Substitutions in a nanobody against a phage protein

The target is a phage protein: MVTKREVVEKRKKLVSLAKKKVSFNKGDKRVYSPKLCVVCGRPLSSLIINENKYIIIQAHTRYHINDLFIVDACSDITSCYRTLKKKGELEEDVDVKQYQARCEEEKGRLLK

The starting nanobody, numbered sequentially like the target: EVQLVESGGGLVQAGGSLRLSCVASGIKLHRFGIAWYRQPPGNERDWVATIRYRNTDYADSVKGRFTVSRDNAKNTLYLQMNSLEPEDTATYYCWDLWNLIWGQGTLVTVSS

Predicted starting complex, target first:
């Protein structure tokens, strides 16, 4: 699982390392191949059955780290959070978990 | 030193099978974002499969034929490729998407 903080740090790292960025909007037919968000794993393109080419189904940014290493990520971080949460891959903050654990311990003591 | 090394590529007839390996050294493979990508001759790099904490995802073109797995004790990612087709001809890359590292690739050629 990953935290929201780790998602922010990953996305910031992509921005800082990219030499070039290209934006894609839903419905864009600049078709190449299947695309997946590198952060949340959300599908970004879908195959057009009769045309052997792809259409963009999710707004995303393509990050050119160098000539060989090119990755895609959802343009909106909120899309990443929703996807990770739906997949059971988004972890609660450590501080929230520690607080909840402390409250449960105190509740247990009071019941004695 | 940090490395990802792919192996297992080669020449195979259509309908055949190959198993690719990706061995990491100097770093532990990140459980959340390890993927196989491929680059067909003269084409852009395509996403093939991703293994994440609780989920494995496949491109539609390989679903049912390819299986990704990992062996944490050996720090190795595998790609089992069955029912290979000439269109699967490509250089296959193992990418640790979270640590932003990738291997040199291993060539798979599928003849008819």
């Amino acid at each position: 699982m990953v935290t929201k903080r780790e998602v922010v740090e990953k996305r910031k790292k992509l921005v800082s390392l990219a030499k070039k960025k290209v934006s894609f909007n839903k419905g864009d037919k600049r078709v190449y191949s299947p695309k997946l968000c590198v952060v949340c794993g959300r599908p970004l393109s879908s195959l057009i059955i009769n045309e052997n080419k792809y259409i963009i189904i999710q707004a995303h940014t393509r990050y050119h780290i160098n000539d060989l290493f090119i990755v895609d990520a959802c343009s909106d971080i909120t899309s990443c959070y929703r996807t990770l949460k739906k997949k059971g891959e988004l972890e609660e903050d450590v501080d929230v978990k520690q607080y909840q654990a402390r409250c449960e311990e105190e509740k247990g003591r009071l019941l004695k | 030193e940090v490395q990802l090394v792919e192996s297992g590529g080669g020449l195979v007839q259509a309908g055949g099978s190959l198993r690719l390996s990706c061995v990491a050294s100097g770093i532990k493979l990140h459980r959340f974002g390890i993927a196989w990508y491929r680059q067909p001759p003269g084409n852009e790099r395509d996403w093939v499969a991703t293994i994440r904490y609780r989920n494995t995802d496949y491109a539609d073109s390989v679903k049912g034929r390819f299986t990704v797995s990992r062996d944490n004790a050996k720090n190795t990612l595998y790609l089992q490729m069955n029912s290979l087709e000439p269109e699967d001809t490509a250089t296959y890359y193992c990418w640790d998407l979270w640590n932003l590292i990738w291997g040199q690739g291993t060539l798979v050629t599928v003849s008819s």

All structures and binding outcomes here are computed, not measured.

Is R52L with D57Y likely to strengthen binding? Yes, likely. In the binder's CDR2, R52 forms a salt bridge with target E89 but sits near positively charged target K87. Leucine gives up that bridge and arginine's hydrogen bonds while still touching target C40. Where aspartate hardly reached, Y57 lies against target L36, G41 and K87 and hydrogen-bonds to K87. Reduced repulsion, added packing or both may explain the gain. Both substitutions enter the running best.

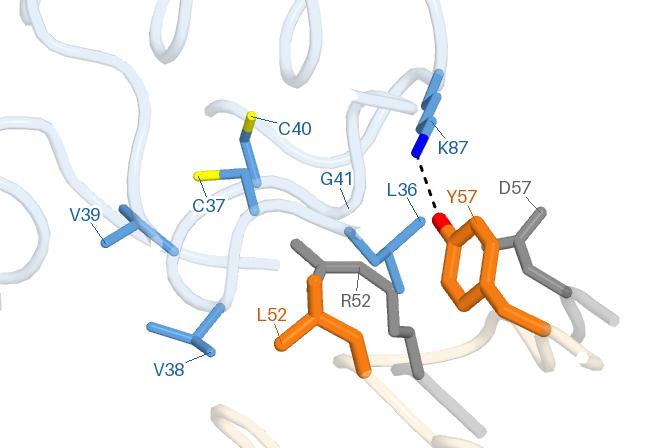
R52L and D57Y near target L36, C40 and K87, with old side chains gray, new ones orange and target residues blue. These views use one predicted model apiece and draw its polar contacts as dashes; the description keeps to bonds found in a majority of the models.

Does L100F reduce the binder's hold on the target? No, the predicted hold becomes firmer. This CDR3 position keeps target L14, L17 and F69 and exchanges contact with target K13 for I65. The larger ring plausibly fills this hydrophobic patch better. L100F is carried forward.

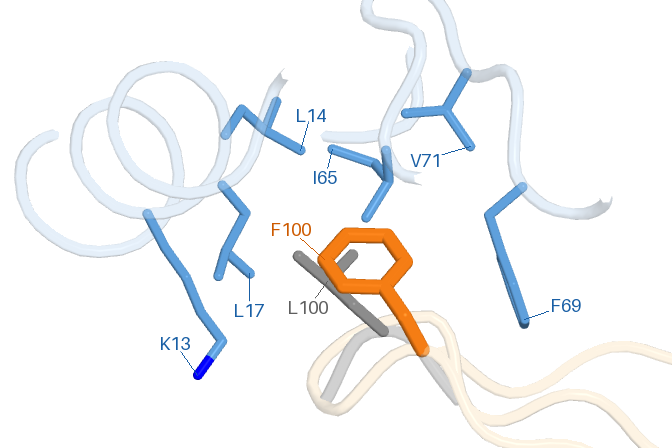
L100F beside target L14, L17, I65 and F69.

Could L52F, Y57F and I101F give a tighter hold? No, a far looser one is predicted. No reliable pose emerges, so contacts cannot explain the loss. Y57F removes the hydroxyl available to target K87, and the other two add bulk, but none can be singled out. The running best stands.

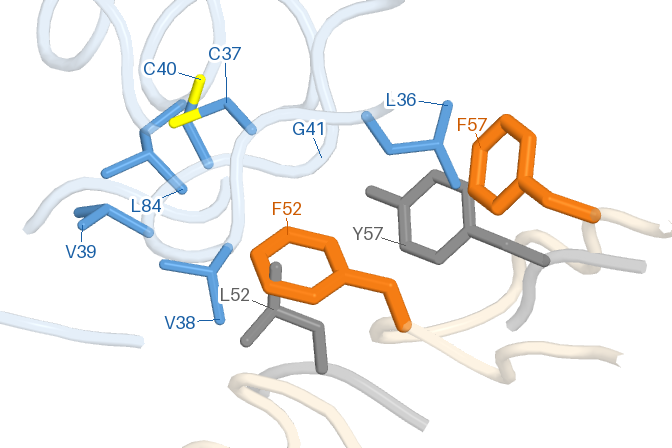
L52F and Y57F near target L36, V38 and C40.

What is expected of L52R, Y53G and F100L relative to the running best? Binding is likely to be greatly impaired. Two substitutions restore starting residues, and binder L100 lacks the contact with target I65. Glycine also loses binder Y53's packing against target V2, L84 and E89 and its hydrogen bond to the target V39 backbone. Binder R52's bonds to the target backbone apparently cannot compensate. None is kept.

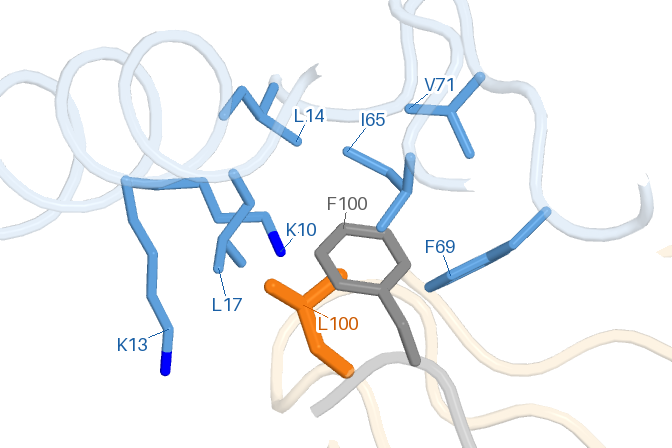
F100L beside target K13, L17, I65 and F69.

How should R31S with Y53F rank against the running best? Far below it in predicted binding, so both are dropped. There is no dependable pose to inspect, although serine cannot reproduce the salt bridge from CDR1's R31 to target E6, and phenylalanine lacks tyrosine's hydrogen-bonding hydroxyl.

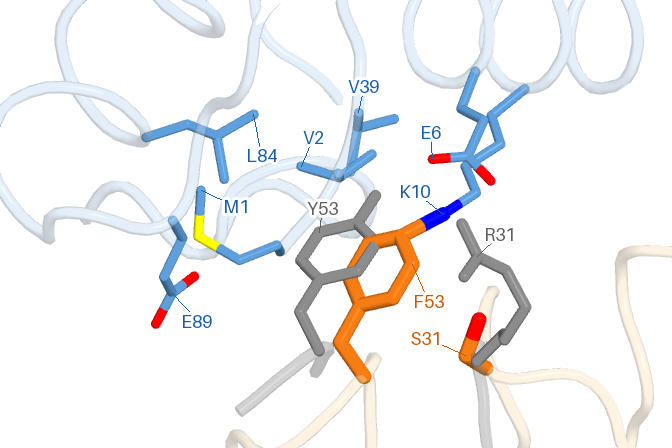
R31S and Y53F near target E6, V39 and E89.

Is Y53F alone likely to strengthen binding? No, it probably weakens it. The ring still meets target V2, L84 and E89, but the bond to the target V39 backbone disappears, as do hydrogen bonds from binder R54 and N55 to target E89. The hydroxyl seems to help position CDR2, and tyrosine stays.

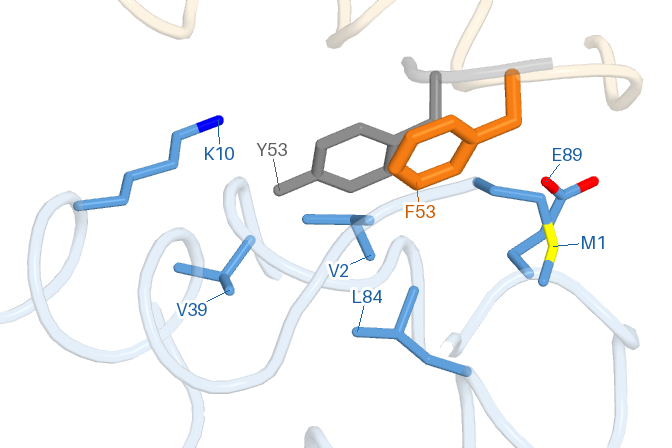
Y53F among target V2, V39, L84 and E89.

Do W98D and F100I reduce the binder's hold? Yes, the modelled hold falls sharply. Binder W98 rests against target E9, K10 and K13, whereas aspartate reaches only K13, forming a salt bridge. Binder I100 has no stable contact, and the nanobody sits differently. A charge pair may be poor compensation for broad aromatic packing, though the two effects cannot be separated. Neither is kept.

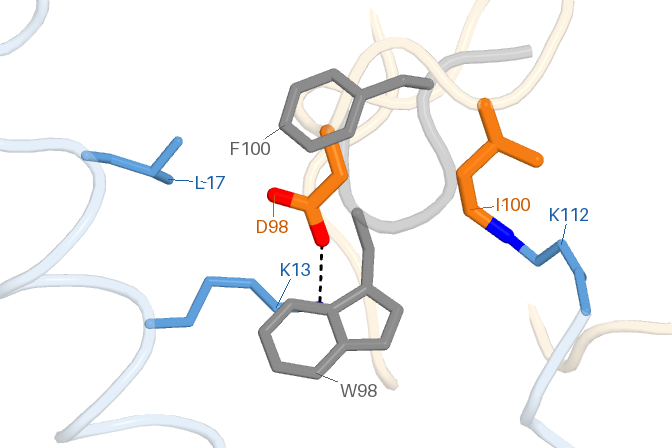
W98D and F100I with target K13, L17 and K112, the old binder overlaid on the new pose.

Could Y53N give a tighter hold? No, a looser one is expected. Asparagine hydrogen-bonds to target E89 and the M1 backbone but loses target L84 and the V39 backbone bond. New polar contacts apparently do not replace tyrosine's reach and packing, so Y53 remains.

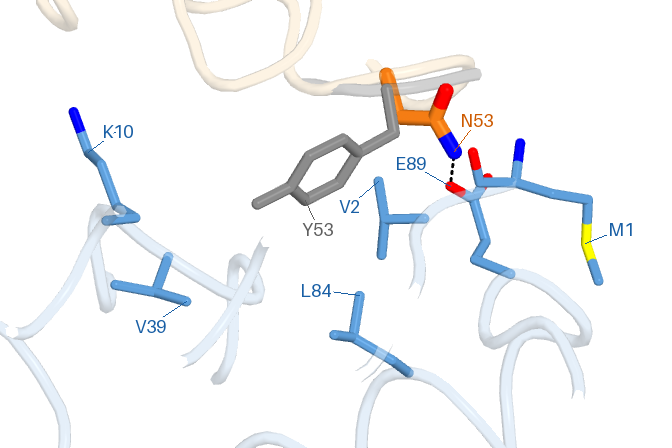
Y53N near target M1, V2, V39 and E89.

What is the expected outcome of F100N? Binding is likely impaired relative to the running best. Asparagine retains none of the ring's contacts with target L14, L17, I65 and F69, and the pose changes. A small polar amide probably suits this oily surface poorly, and it is set aside.

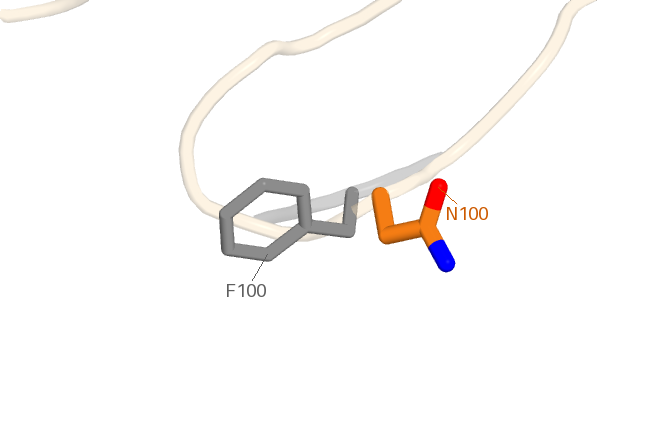
F100N, with the old binder overlaid on the new pose and no target residue near enough to draw.

Where should D96I rank against the running best? Far below it, by prediction. Binder D96 only grazes target F69, and isoleucine makes no lasting contact, so the contacts do not explain the drop. Aspartate might support the shape of CDR3, and it is retained.

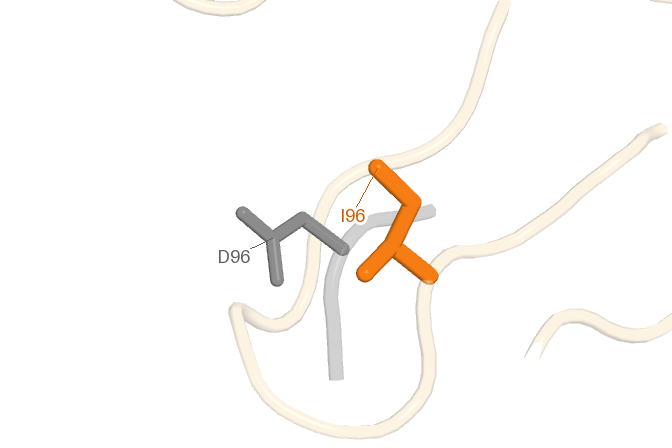
D96I, with no target residue near enough to draw.

Are R31G, Y57P and W95F likely to strengthen binding? No, they probably weaken it severely, and all are discarded. The original residues engage target E6, the L36 and K87 region, and F69, respectively. Glycine and proline could also disturb the binder's backbone, but without a trustworthy pose the cause remains open.

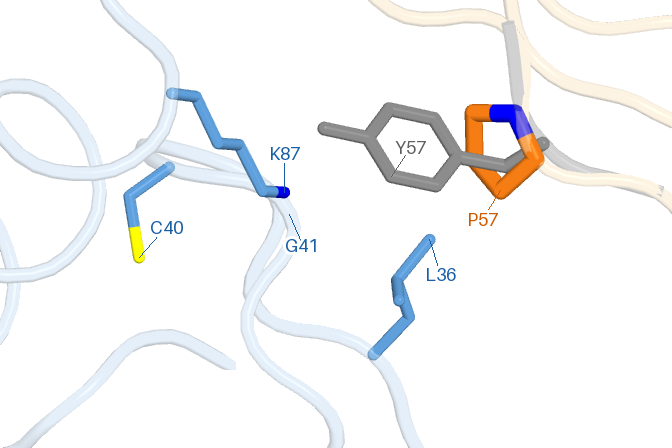
Y57P overlaid on the earlier pose, near target L36, C40, G41 and K87.

Do L52N and N99E loosen the binder's hold? Yes, the computed hold is much reduced. Binder position 52 moves from target C40 to V38, and position 99 loses its faint touch on target K13. The pose shifts, and binder Y53 loses target V2, L84 and the V39 backbone bond. That disruption may account for the loss, though either substitution could cause it. Neither is carried forward.

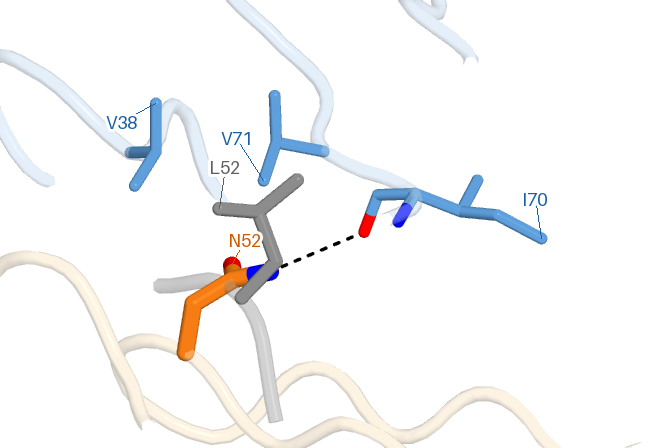
L52N with target V38, I70 and V71, the old binder overlaid on the new pose.

Could G33W with Y53L tighten the hold? No, it is predicted to be far looser. Tryptophan in CDR1 adds hydrogen bonds to the target V38 and V39 backbone, while leucine loses tyrosine's V39 bond and its contact with target L84. Losing tyrosine plausibly hurts, and bulk in place of glycine may add strain. Both are dropped.

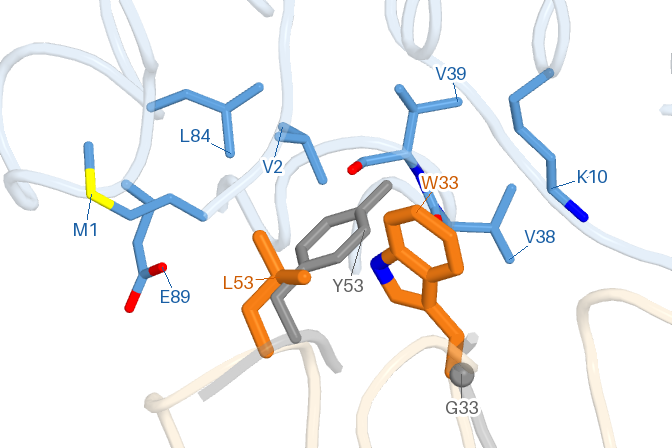
G33W and Y53L near target V2, V38, V39 and E89.

What outcome is expected for R31L, N55K and L97Y? Binding is likely much worse than for the running best, which stands. The replaced binder residues supply a salt bridge to target E6, a hydrogen bond to target E89 and packing against target V38. The variant cannot be placed with confidence, so which change matters is unknown.

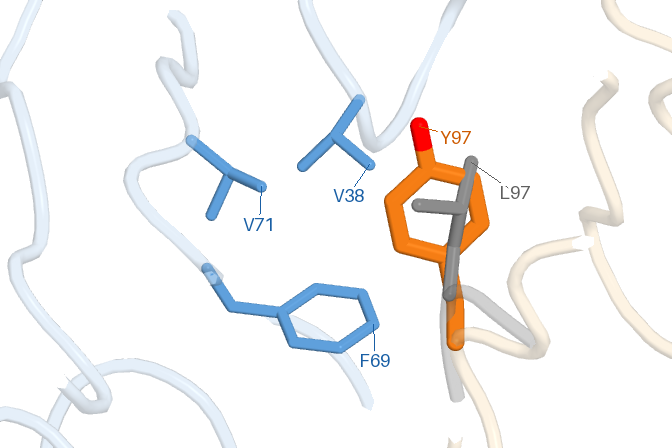
L97Y overlaid on the earlier pose, beside target V38, F69 and V71.

How should F100V rank against the running best? Below it in predicted binding. Valine touches target L17 but loses L14, I65 and F69. Although hydrophobic, it seems too short to span the patch and is not adopted.

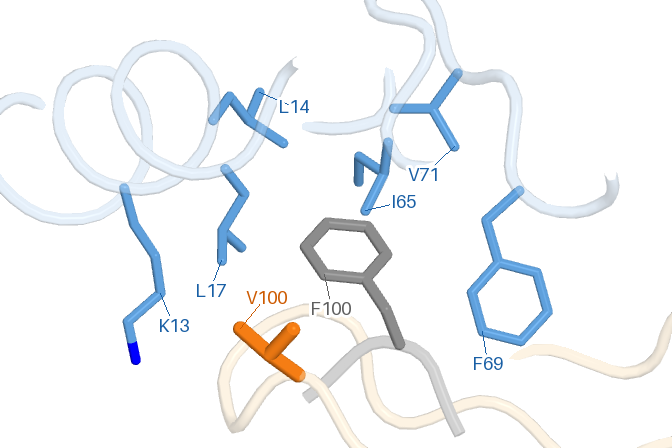
F100V beside target L14, L17, I65 and F69.

Are F32Q, T50I and F100I likely to strengthen binding? Yes, likely, and all three are kept. Binder Q32 hydrogen-bonds to target E6, where phenylalanine had no stable contact, and I50 just brushes target L36. Binder I100 keeps target L17 and I65 and gains K13 while losing L14 and F69. In the binder's framework, D46 gains a hydrogen bond to target S33 and a salt bridge with K35, and W47 bonds to the target P34 backbone. These polar contacts may drive the gain, but no single substitution can be credited.

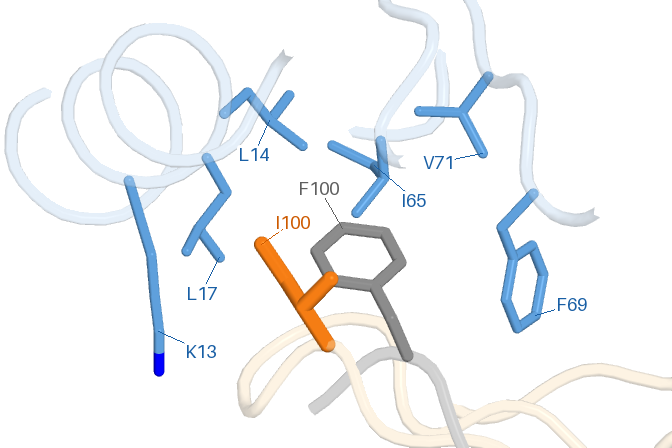
F100I beside target K13, L17, I65 and F69.

The best design overall carries F32Q, T50I, R52L, D57Y and L100I. It is predicted to bind far better than the start, with moderate confidence in its modelled interface.

Its sequence is: EVQLVESGGGLVQAGGSLRLSCVASGIKLHRQGIAWYRQPPGNERDWVAIILYRNTYYADSVKGRFTVSRDNAKNTLYLQMNSLEPEDTATYYCWDLWNIIWGQGTLVTVSS

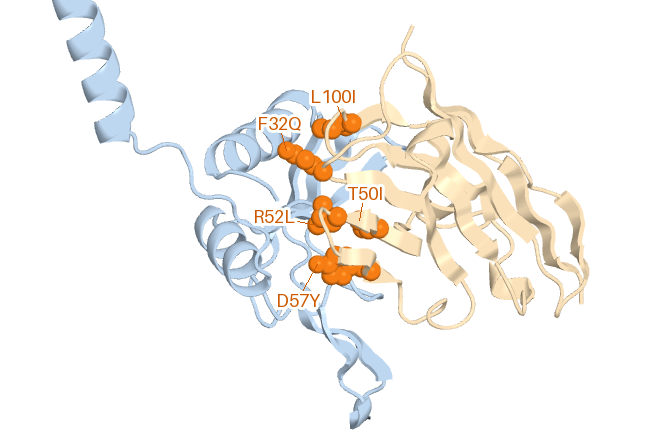
The final complex, with the target pale blue, the binder pale orange and side chains that differ from the start as orange spheres.

The predictions favor tyrosine at binder position 53, packing against target V2, L84 and E89 while bonding to the V39 backbone. Binder position 100 suits a sizeable hydrophobic residue facing target L17 and I65: phenylalanine, or isoleucine alongside Q32 and I50. Binder L52 and Y57 are favored as a pair against the target loop from L36 to G41.

The best model also places binder W95 and W102 on target F69 and binder W98 on target K10, with polar links from binder R31 and Q32 to target E6 and from binder R54 and N55 to target E89, though their individual worth is untested. The predictions argue against replacing binder Y53, putting a small or polar residue at position 100, or exchanging D96 for isoleucine, however little that aspartate touches the target.